Mutations in a minibinder against a DUF6382 domain-containing protein

The target is a DUF6382 domain-containing protein from Eubacteriales.

Target sequence: MTANIEIIYENHKLENYIMDMLTLKTCKLFLPAAFIKTEENVIASYQTEGCCKLSSLKEIDTEDILSIVLSLLLGIDDAQRHYIFPNEYEINRDRILVQKGLHQAKLVFIPEKQDISMADKIAFLLEELKETAHEEGKEYLDDAIAFIRKDTFGSKAVIHHLEKLRKEVYLCGVK

Starting binder sequence: MSKKEKTLENFKEMLRRAKENPEEFSGFFGGDDDDEDGEDAYLKEVFEALSKLEAQSDDEEVMNSPEFEKFAELIQ

Predicted starting complex, target first:
């Protein structure tokens, strides 16, 4: 069982809008959170019930890797429909959790202005997950990485390509 | 604060965020998507309609409007 994640922020580090959205569970992507304001700080308690850290998973089937990344991308897209943009929060392996039994990706919202492109972030995530993948699945992950790193495609095209690879992995019985 | 008042507050913040980051709304990868799916198009239509109403009306009129009800359902 993963303990709740507690982070102490300086005042004004988190916008009220963000805290409201996390408290109300409005965005599918983000872990819900509770907030305690002190005179100098805001204490965020991110609720991890039913989830485990992505970094704790070992020997992940290629189909599951693709499902986790697809879930993350769909969640980022949903957050954008709530006007929470990907350049304002961390997106990396250490901040991702997976709901048990559903392969639904969840993200700890950590405010961060990043100069790294989405293509580079997702490609790097796939590289890290590839290290945990079975050998026969790595060519599919390499395909995904190469497609994304071209950075000439929109989000719907990237999602479609990953769905296609997942279907091929399933139909070919690849682990 | 009532649920409607909170929802209206969040809508106003969404407007502010959209104005400050217009390019961020179009997508997050380097290329453009040529097709907009029906759910995204409908949400955009509802958001624009509520935005026009909010610019012309007080908070009570907005919160009692059918545009506001549609928006609140979509954001759930």
């Amino acid at each position: 069982m993963t303990a709740n994640i507690e982070i102490i922020y300086e005042n004004h580090k988190l916008e009220n809008y963000i805290m409201d959205m996390l408290t109300l569970k409005t965005c599918k992507l983000f872990l819900p959170a509770a907030f305690i304001k002190t005179e100098e700080n805001v204490i965020a308690s991110y609720q991890t019930e039913g989830c485990c850290k992505l970094s704790s998973l070992k020997e992940i089937d290629t189909e599951d890797i693709l499902s986790i990344v697809l879930s993350l991308l769909l969640g980022i897209d949903d957050a954008q429909r709530h006007y929470i943009f990907p350049n304002e929060y961390e997106i990396n392996r250490d901040r991702i959790l997976v709901q048990k039994g559903l392969h639904q990706a969840k993200l700890v919202f950590i405010p961060e202005k990043q100069d790294i492109s989405m293509a580079d972030k997702i490609a790097f995530l796939l590289e890290e997950l590839k290290e945990t993948a079975h050998e026969e699945g790595k060519e599919y992950l390499d395909d995904a990485i190469a497609f994304i790193r071209k950075d000439t495609f929109g989000s719907k095209a990237v999602i479609h390509h990953l769905e296609k690879l997942r279907k091929e992995v399933y139909l070919c019985g690849v682990k | 604060m009532s649920k409607k008042e909170k929802t209206l507050e969040n809508f106003k913040e969404m407007l502010r965020r959209a104005k400050e980051n217009p390019e961020e709304f179009s997508g997050f990868f380097g290329g453009d998507d040529d097709d907009e799916d029906g759910e995204d198009a409908y949400l955009k239509e509802v958001f624009e309609a509520l935005s026009k109403l909010e610019a012309q009306s007080d908070d009570e009129e907005v919160m009692n409007s059918p545009e506001f009800e549609k928006f609140a359902e979509l954001i759930q």

All structures and binding outcomes here are computed predictions, not measurements.

1. It seems that N10Y, placed in the starting binder, favors predicted binding. On the binder's first helix, N10 touches only target Y17. The tyrosine also lies against target M21, L24 and T26, and hydrogen bonds to Y17, T26 and H82. A large ring with a polar tip probably suits this partly hydrophobic patch, outweighing the loss of binder K6's salt bridge to target D20. This candidate becomes the incumbent, the best design so far.

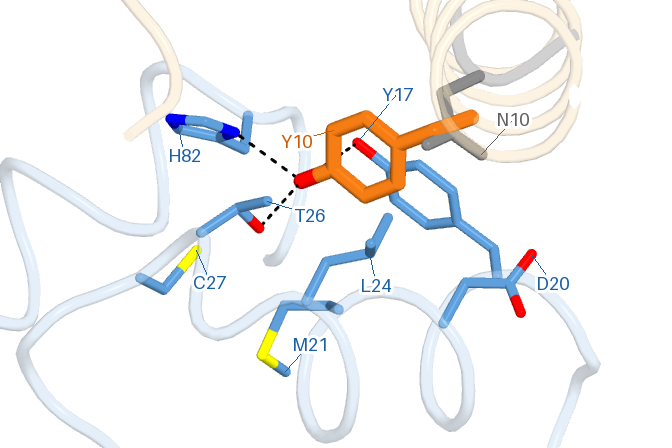
N10Y, with the old side chain gray, the new one orange, and target residues including Y17, M21, L24, T26 and H82 blue. These views use one predicted model apiece and draw its polar contacts as dashes; a bond that most other predictions lack is treated as absent in the text.

2. If F25L/F28Y/D33S is made in the incumbent, predicted binding falls sharply. All three positions lie in the binder's long loop, where F25 touches target Q80, F28 nestles among residues including L73, I76 and M118, and D33 hydrogen bonds to the backbone of S155 and K156. The candidate cannot be placed reliably on the target. A hydroxyl may be unwelcome in F28's largely nonpolar site, but the mutations cannot be judged separately.

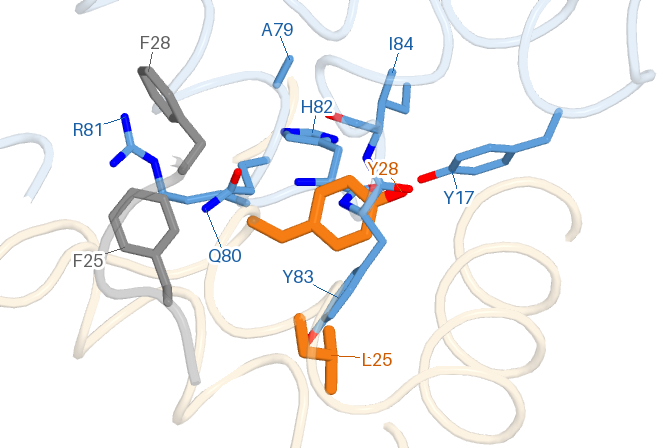
F28Y and F25L laid onto the earlier pose, with target Y17, Q80, H82 and Y83.

3. With E13Q/G27K/D33E, the modelled binder appears to bind about as tightly. On the first helix, Q13 keeps the contact with target Y17 and adds hydrogen bonds to its backbone and to D20. In the loop, K27 finds no lasting partner, and E33 gives up the aspartate's hold on target G154, S155 and K156. Gains and losses may cancel, and the incumbent stays.

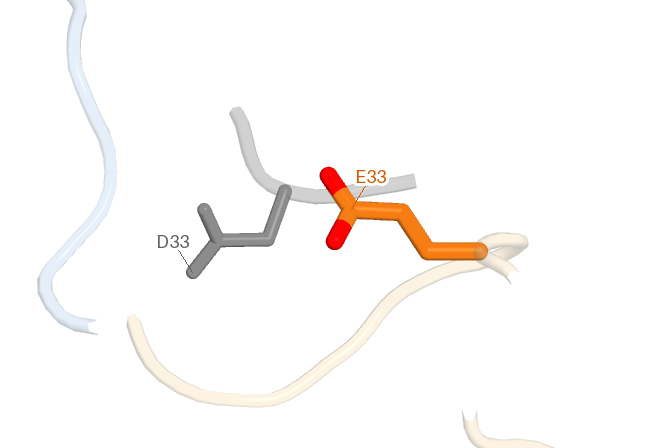
D33E, with the old binder laid onto the new pose and no target residue near enough to draw.

4. With M14F/R17S/G27S, the binder likely ranks far below the incumbent. On the first helix, M14 rests against target Y17 and Y83. Binder R17 touches both rings, forms salt bridges with target E15 and E88, and hydrogen bonds to the Y83 backbone. Serine has neither the reach nor the charge to do this, which may explain why no dependable pose emerges. Crowding by F14 could contribute, while loop residue G27 has little contact to lose.

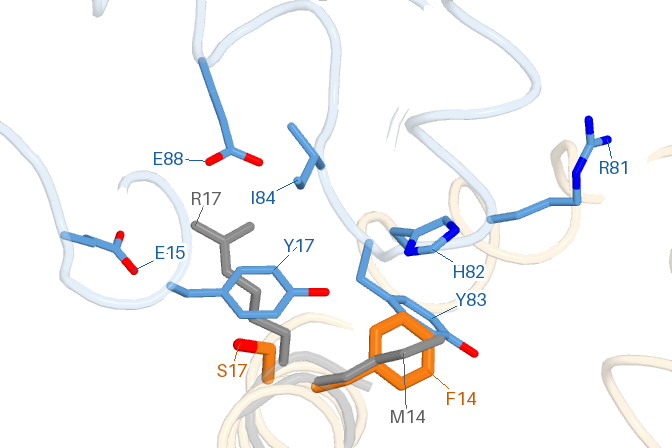
R17S and M14F laid onto the earlier pose, with target E15, Y17, Y83 and E88.

5. Predicted affinity with R17S/N21I/D35E is greatly diminished versus the incumbent, and the model again cannot settle on a pose. In the binder's loop, N21 lies against target F85 and D35 only grazes K156. Loss of the arginine, shared with the previous candidate, is a plausible cause, although N21I may carry its own cost.

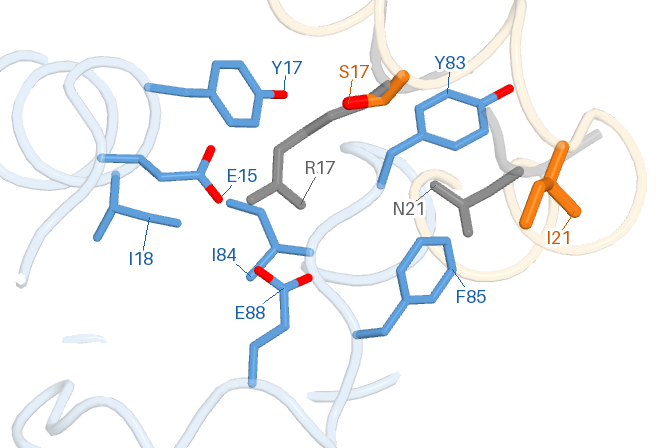
R17S and N21I laid onto the earlier pose, with target E15, Y83, F85 and E88.

6. For E13L/R17M/F25H, the prediction is much weaker binding, with no trustworthy pose. Methionine retains some of arginine's length but cannot pair with target E15 and E88, suggesting that a long nonpolar chain is not enough. The changes at binder E13, beside target Y17, and F25, beside target Q80, leave that reading uncertain.

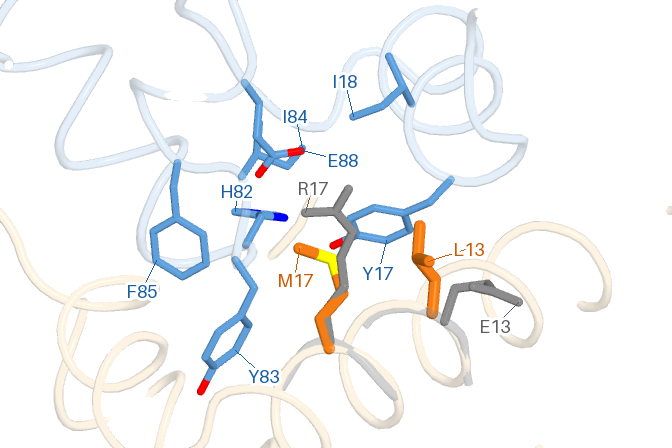
R17M and E13L laid onto the earlier pose, with target Y17, Y83 and E88.

7. It seems that Y10K/F29Y/E67S is strongly unfavorable to predicted binding, and the candidate's placement is uncertain. Lysine removes the binder ring that covers target Y17, M21 and L24. F29Y adds a hydroxyl to a loop residue held in a hydrophobic pocket lined by target L73, M118, A119, I122 and V158. Either could be damaging, whereas E67, on the fourth helix, has no regular contact with the target.

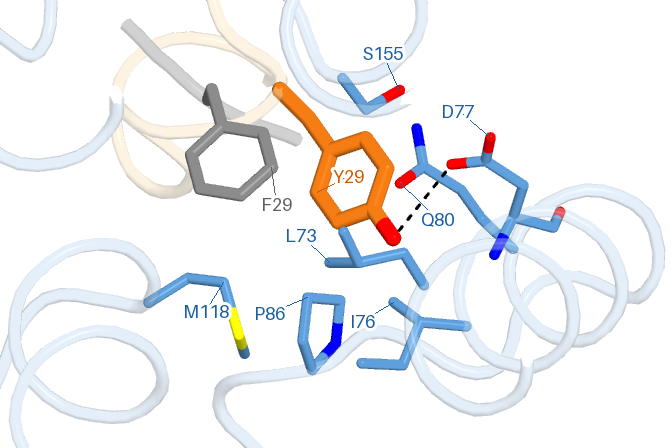
F29Y, with target L73, I76, M118 and S155.

8. If E13Q/D32E is made, predicted binding goes up. Binder residue 13 touches target Y17 before and after, and loop residue 32 still only brushes G154. Elsewhere, binder Y10 gains contact with target H82, F47 meets Y83, and E9 no longer sits close to the like-charged D20. Removing a negative charge near target E15 and D20 plausibly helps, though neither mutation is tested alone. Both are carried forward in the new incumbent.

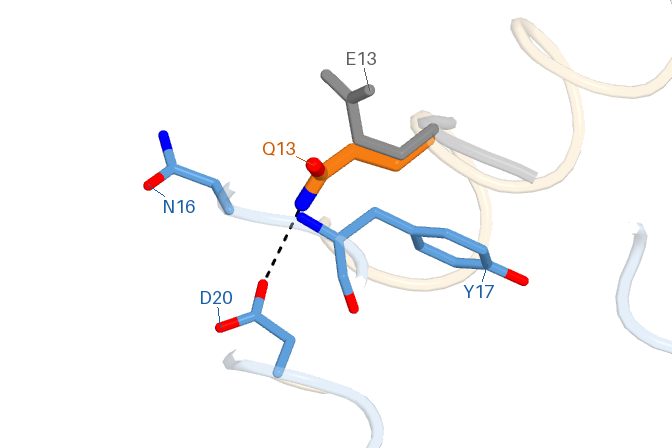
E13Q, with target N16, Y17 and D20.

9. With R17Y/F29L/D35N, the modelled binder appears to bind far less tightly and has no well-defined pose. A tyrosine at binder position 17 cannot replace the salt bridges to target E15 and E88. Leucine offers less bulk for the F29 pocket, and N35 removes a charge near target K156. As with the earlier arginine replacements, loss of that charge is suspected but not isolated.

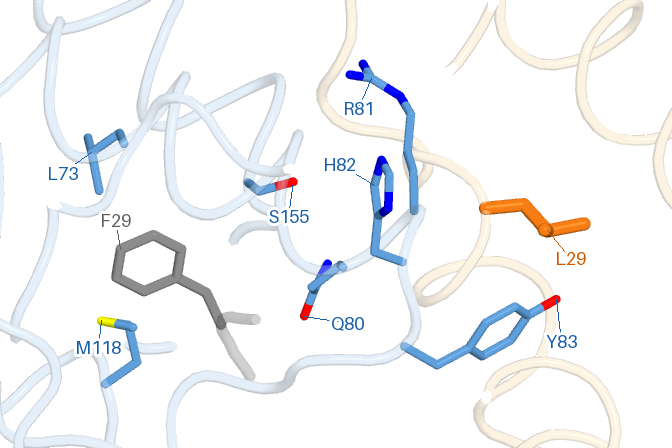
F29L laid onto the earlier pose, with target L73, M118 and S155.

10. With F29L/D37E/D40S, the binder likely ranks alongside the incumbent, which is retained. L29 keeps target A119, G154 and V158 but loses L73, M118, I122 and S155. On the second helix, S40 trades a salt bridge with target R81 for a hydrogen bond, and loop residue 37 loses a marginal contact with K156. Leucine is tolerated in this combination, which points toward R17Y or D35N as the previous candidate's problem.

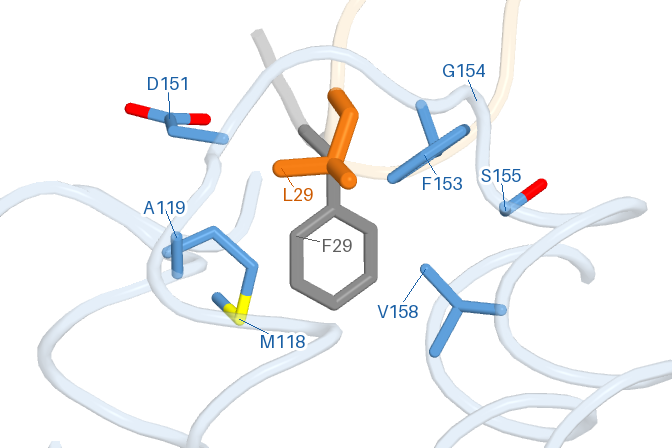
F29L, with target M118, A119, G154 and V158.

11. Predicted affinity with E24A/D40F/L43Q is greatly improved over the incumbent. In the loop, A24 rests on target F85, where the glutamate had no consistent contact. On the second helix, F40 gives up the salt bridge to target R81 and lies against K156, while Q43 keeps the leucine's contact with R81. Binder D35 gains a salt bridge to K156, and Y10 shifts its hydrogen bonding from target Y17 and T26 to D20. Nonpolar contact with the F85 ring and the lysine's hydrocarbon chain may help, but no mutation can take sole credit. All three enter the new incumbent.

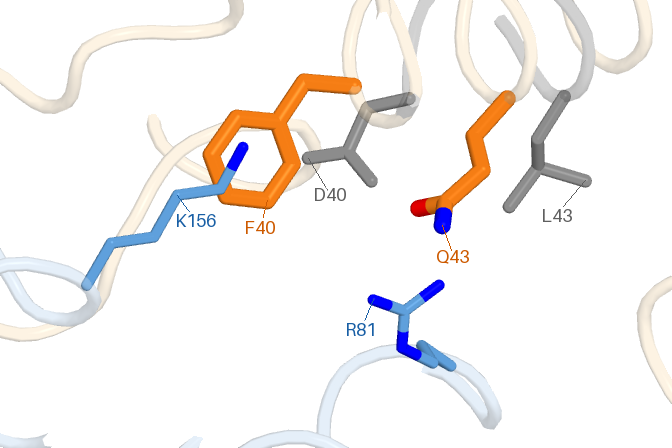
D40F and L43Q, with the old binder laid onto the new pose, beside target R81 and K156.

12. For M14L/F29W/G30Q, the prediction is much weaker binding. L14 preserves the contacts with target Y17 and Y83, and residue 30 stays at the fringe of the interface. W29 still reaches target L73, M118 and V158 and gains a backbone hydrogen bond to Q80, but loses A119, I122 and G154. The pose shifts, and binder F28 leaves L73. Tryptophan may be too large for the pocket, although replacing glycine could also constrain the loop.

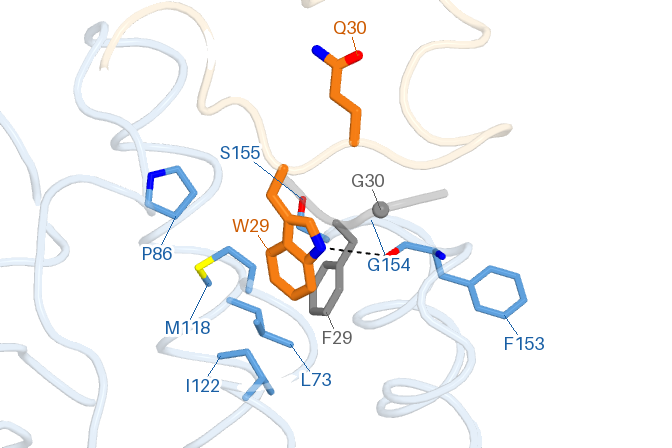
F29W and G30Q, with target L73, M118, I122 and G154.

13. It seems that D34M is strongly unfavorable to predicted binding. This loop aspartate only grazes target K156, and methionine finds no stable contact. Binder F40 also loses K156, and Y10 loses target D20. The direct contacts hardly explain so large a drop, so the aspartate may help to shape the loop.

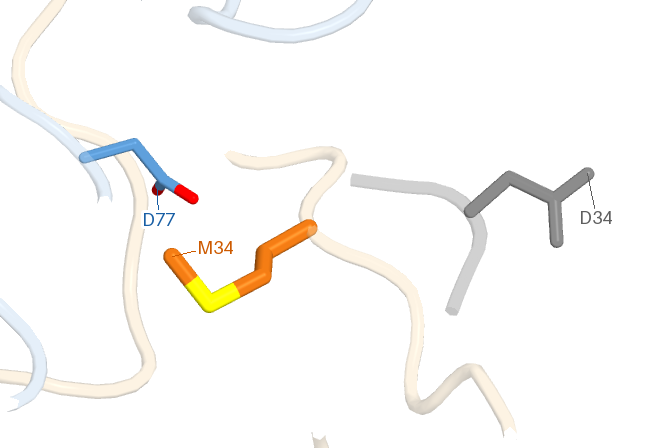
D34M, with the old binder laid onto the new pose, near target D77.

14. If N21D is made, predicted binding drops steeply. The binder's asparagine sits against target F85, whereas aspartate only skims F85 and Y83. Binder Y10 loses its hydrogen bond to target D20, S26 its backbone bond to Q80, and D37 its salt bridge to K156. The two side chains are similar in size, so the cost probably comes from placing a charge beside aromatic rings.

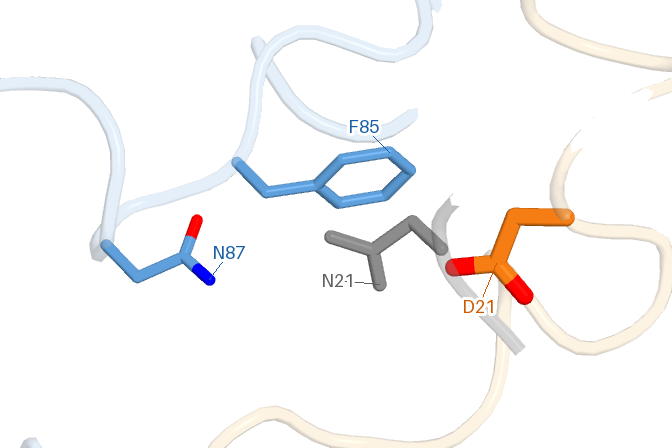
N21D, with target F85 and N87.

15. With Q13E/D34E, the modelled binder appears to bind much less tightly. Residue 13 still touches target Y17, and residue 34 remains at the edge of K156. However, binder E9 again approaches target D20, Y10 loses its hydrogen bond there, and D35 and D37 lose their salt bridges to K156. Restored charge on the first helix and a disturbed loop are both plausible causes.

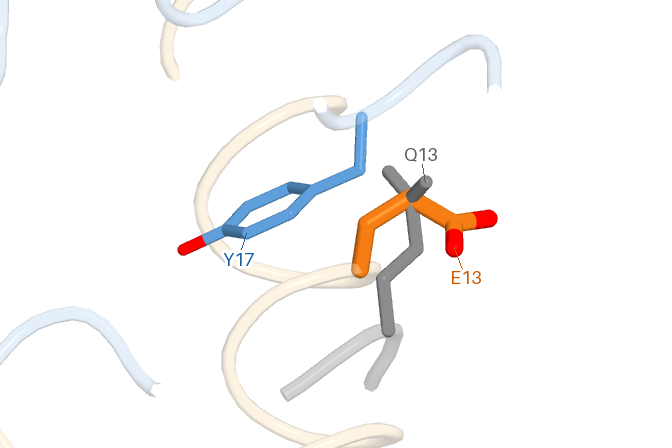
Q13E, with target Y17.

16. With A24G, the binder likely ranks far below the incumbent. Without the alanine's methyl group, contact with target F85 becomes faint. Binder D33 and D35 also lose interactions with target K156, and Y10 turns from D20 to T26. The methyl probably supplies useful packing, and glycine's flexibility may loosen the loop.

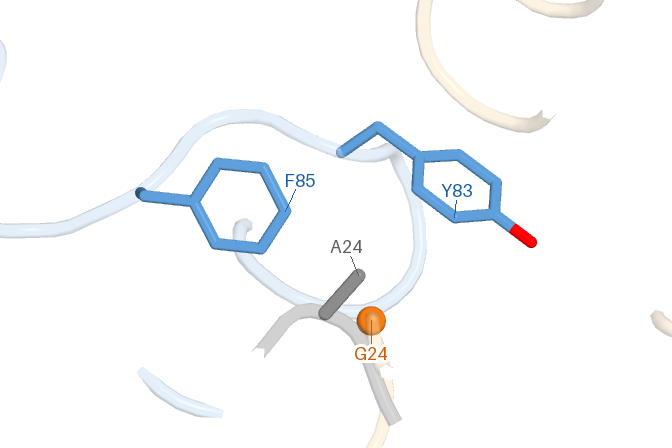
A24G, with target Y83 and F85.

The best design overall is candidate 11, which carries N10Y/E13Q/E24A/D32E/D40F/L43Q. It has a confidently modelled interface and is predicted to bind far better than the starting binder.

Final binder sequence: MSKKEKTLEYFKQMLRRAKENPEAFSGFFGGEDDDEDGEFAYQKEVFEALSKLEAQSDDEEVMNSPEFEKFAELIQ

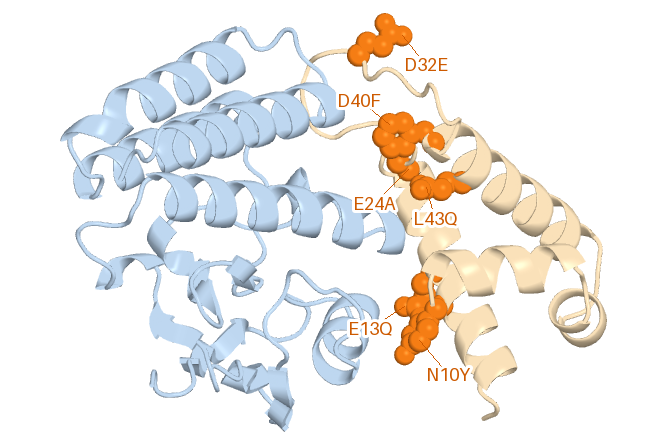
The final complex, with the target pale blue, the binder pale orange, and side chains that differ from the start as orange spheres.

On the binder's first helix, the predictions favor tyrosine at 10 against target Y17, D20, M21 and L24, neutral glutamine at 13, and arginine at 17 to pair with target E15 and E88. Every candidate lacking that arginine fares badly, though each has other mutations too.

In the loop, they favor asparagine at 21 and alanine at 24 against target F85, and phenylalanines at 28 and 29 in the hydrophobic site around target L73 and M118. Leucine at 29 is tolerated in one combination. Aspartates at 33, 35 and 37 engage target K156, and D34 is best retained despite its slight contact. On the second helix, the favored combination has F40 against target K156 and Q43 against R81.

The clearest changes to avoid are aspartate at 21, glycine at 24 and methionine at 34. Evidence from combined mutations also argues, less firmly, against glutamate at 13 or 34, tyrosine at 28, and tyrosine or tryptophan at 29.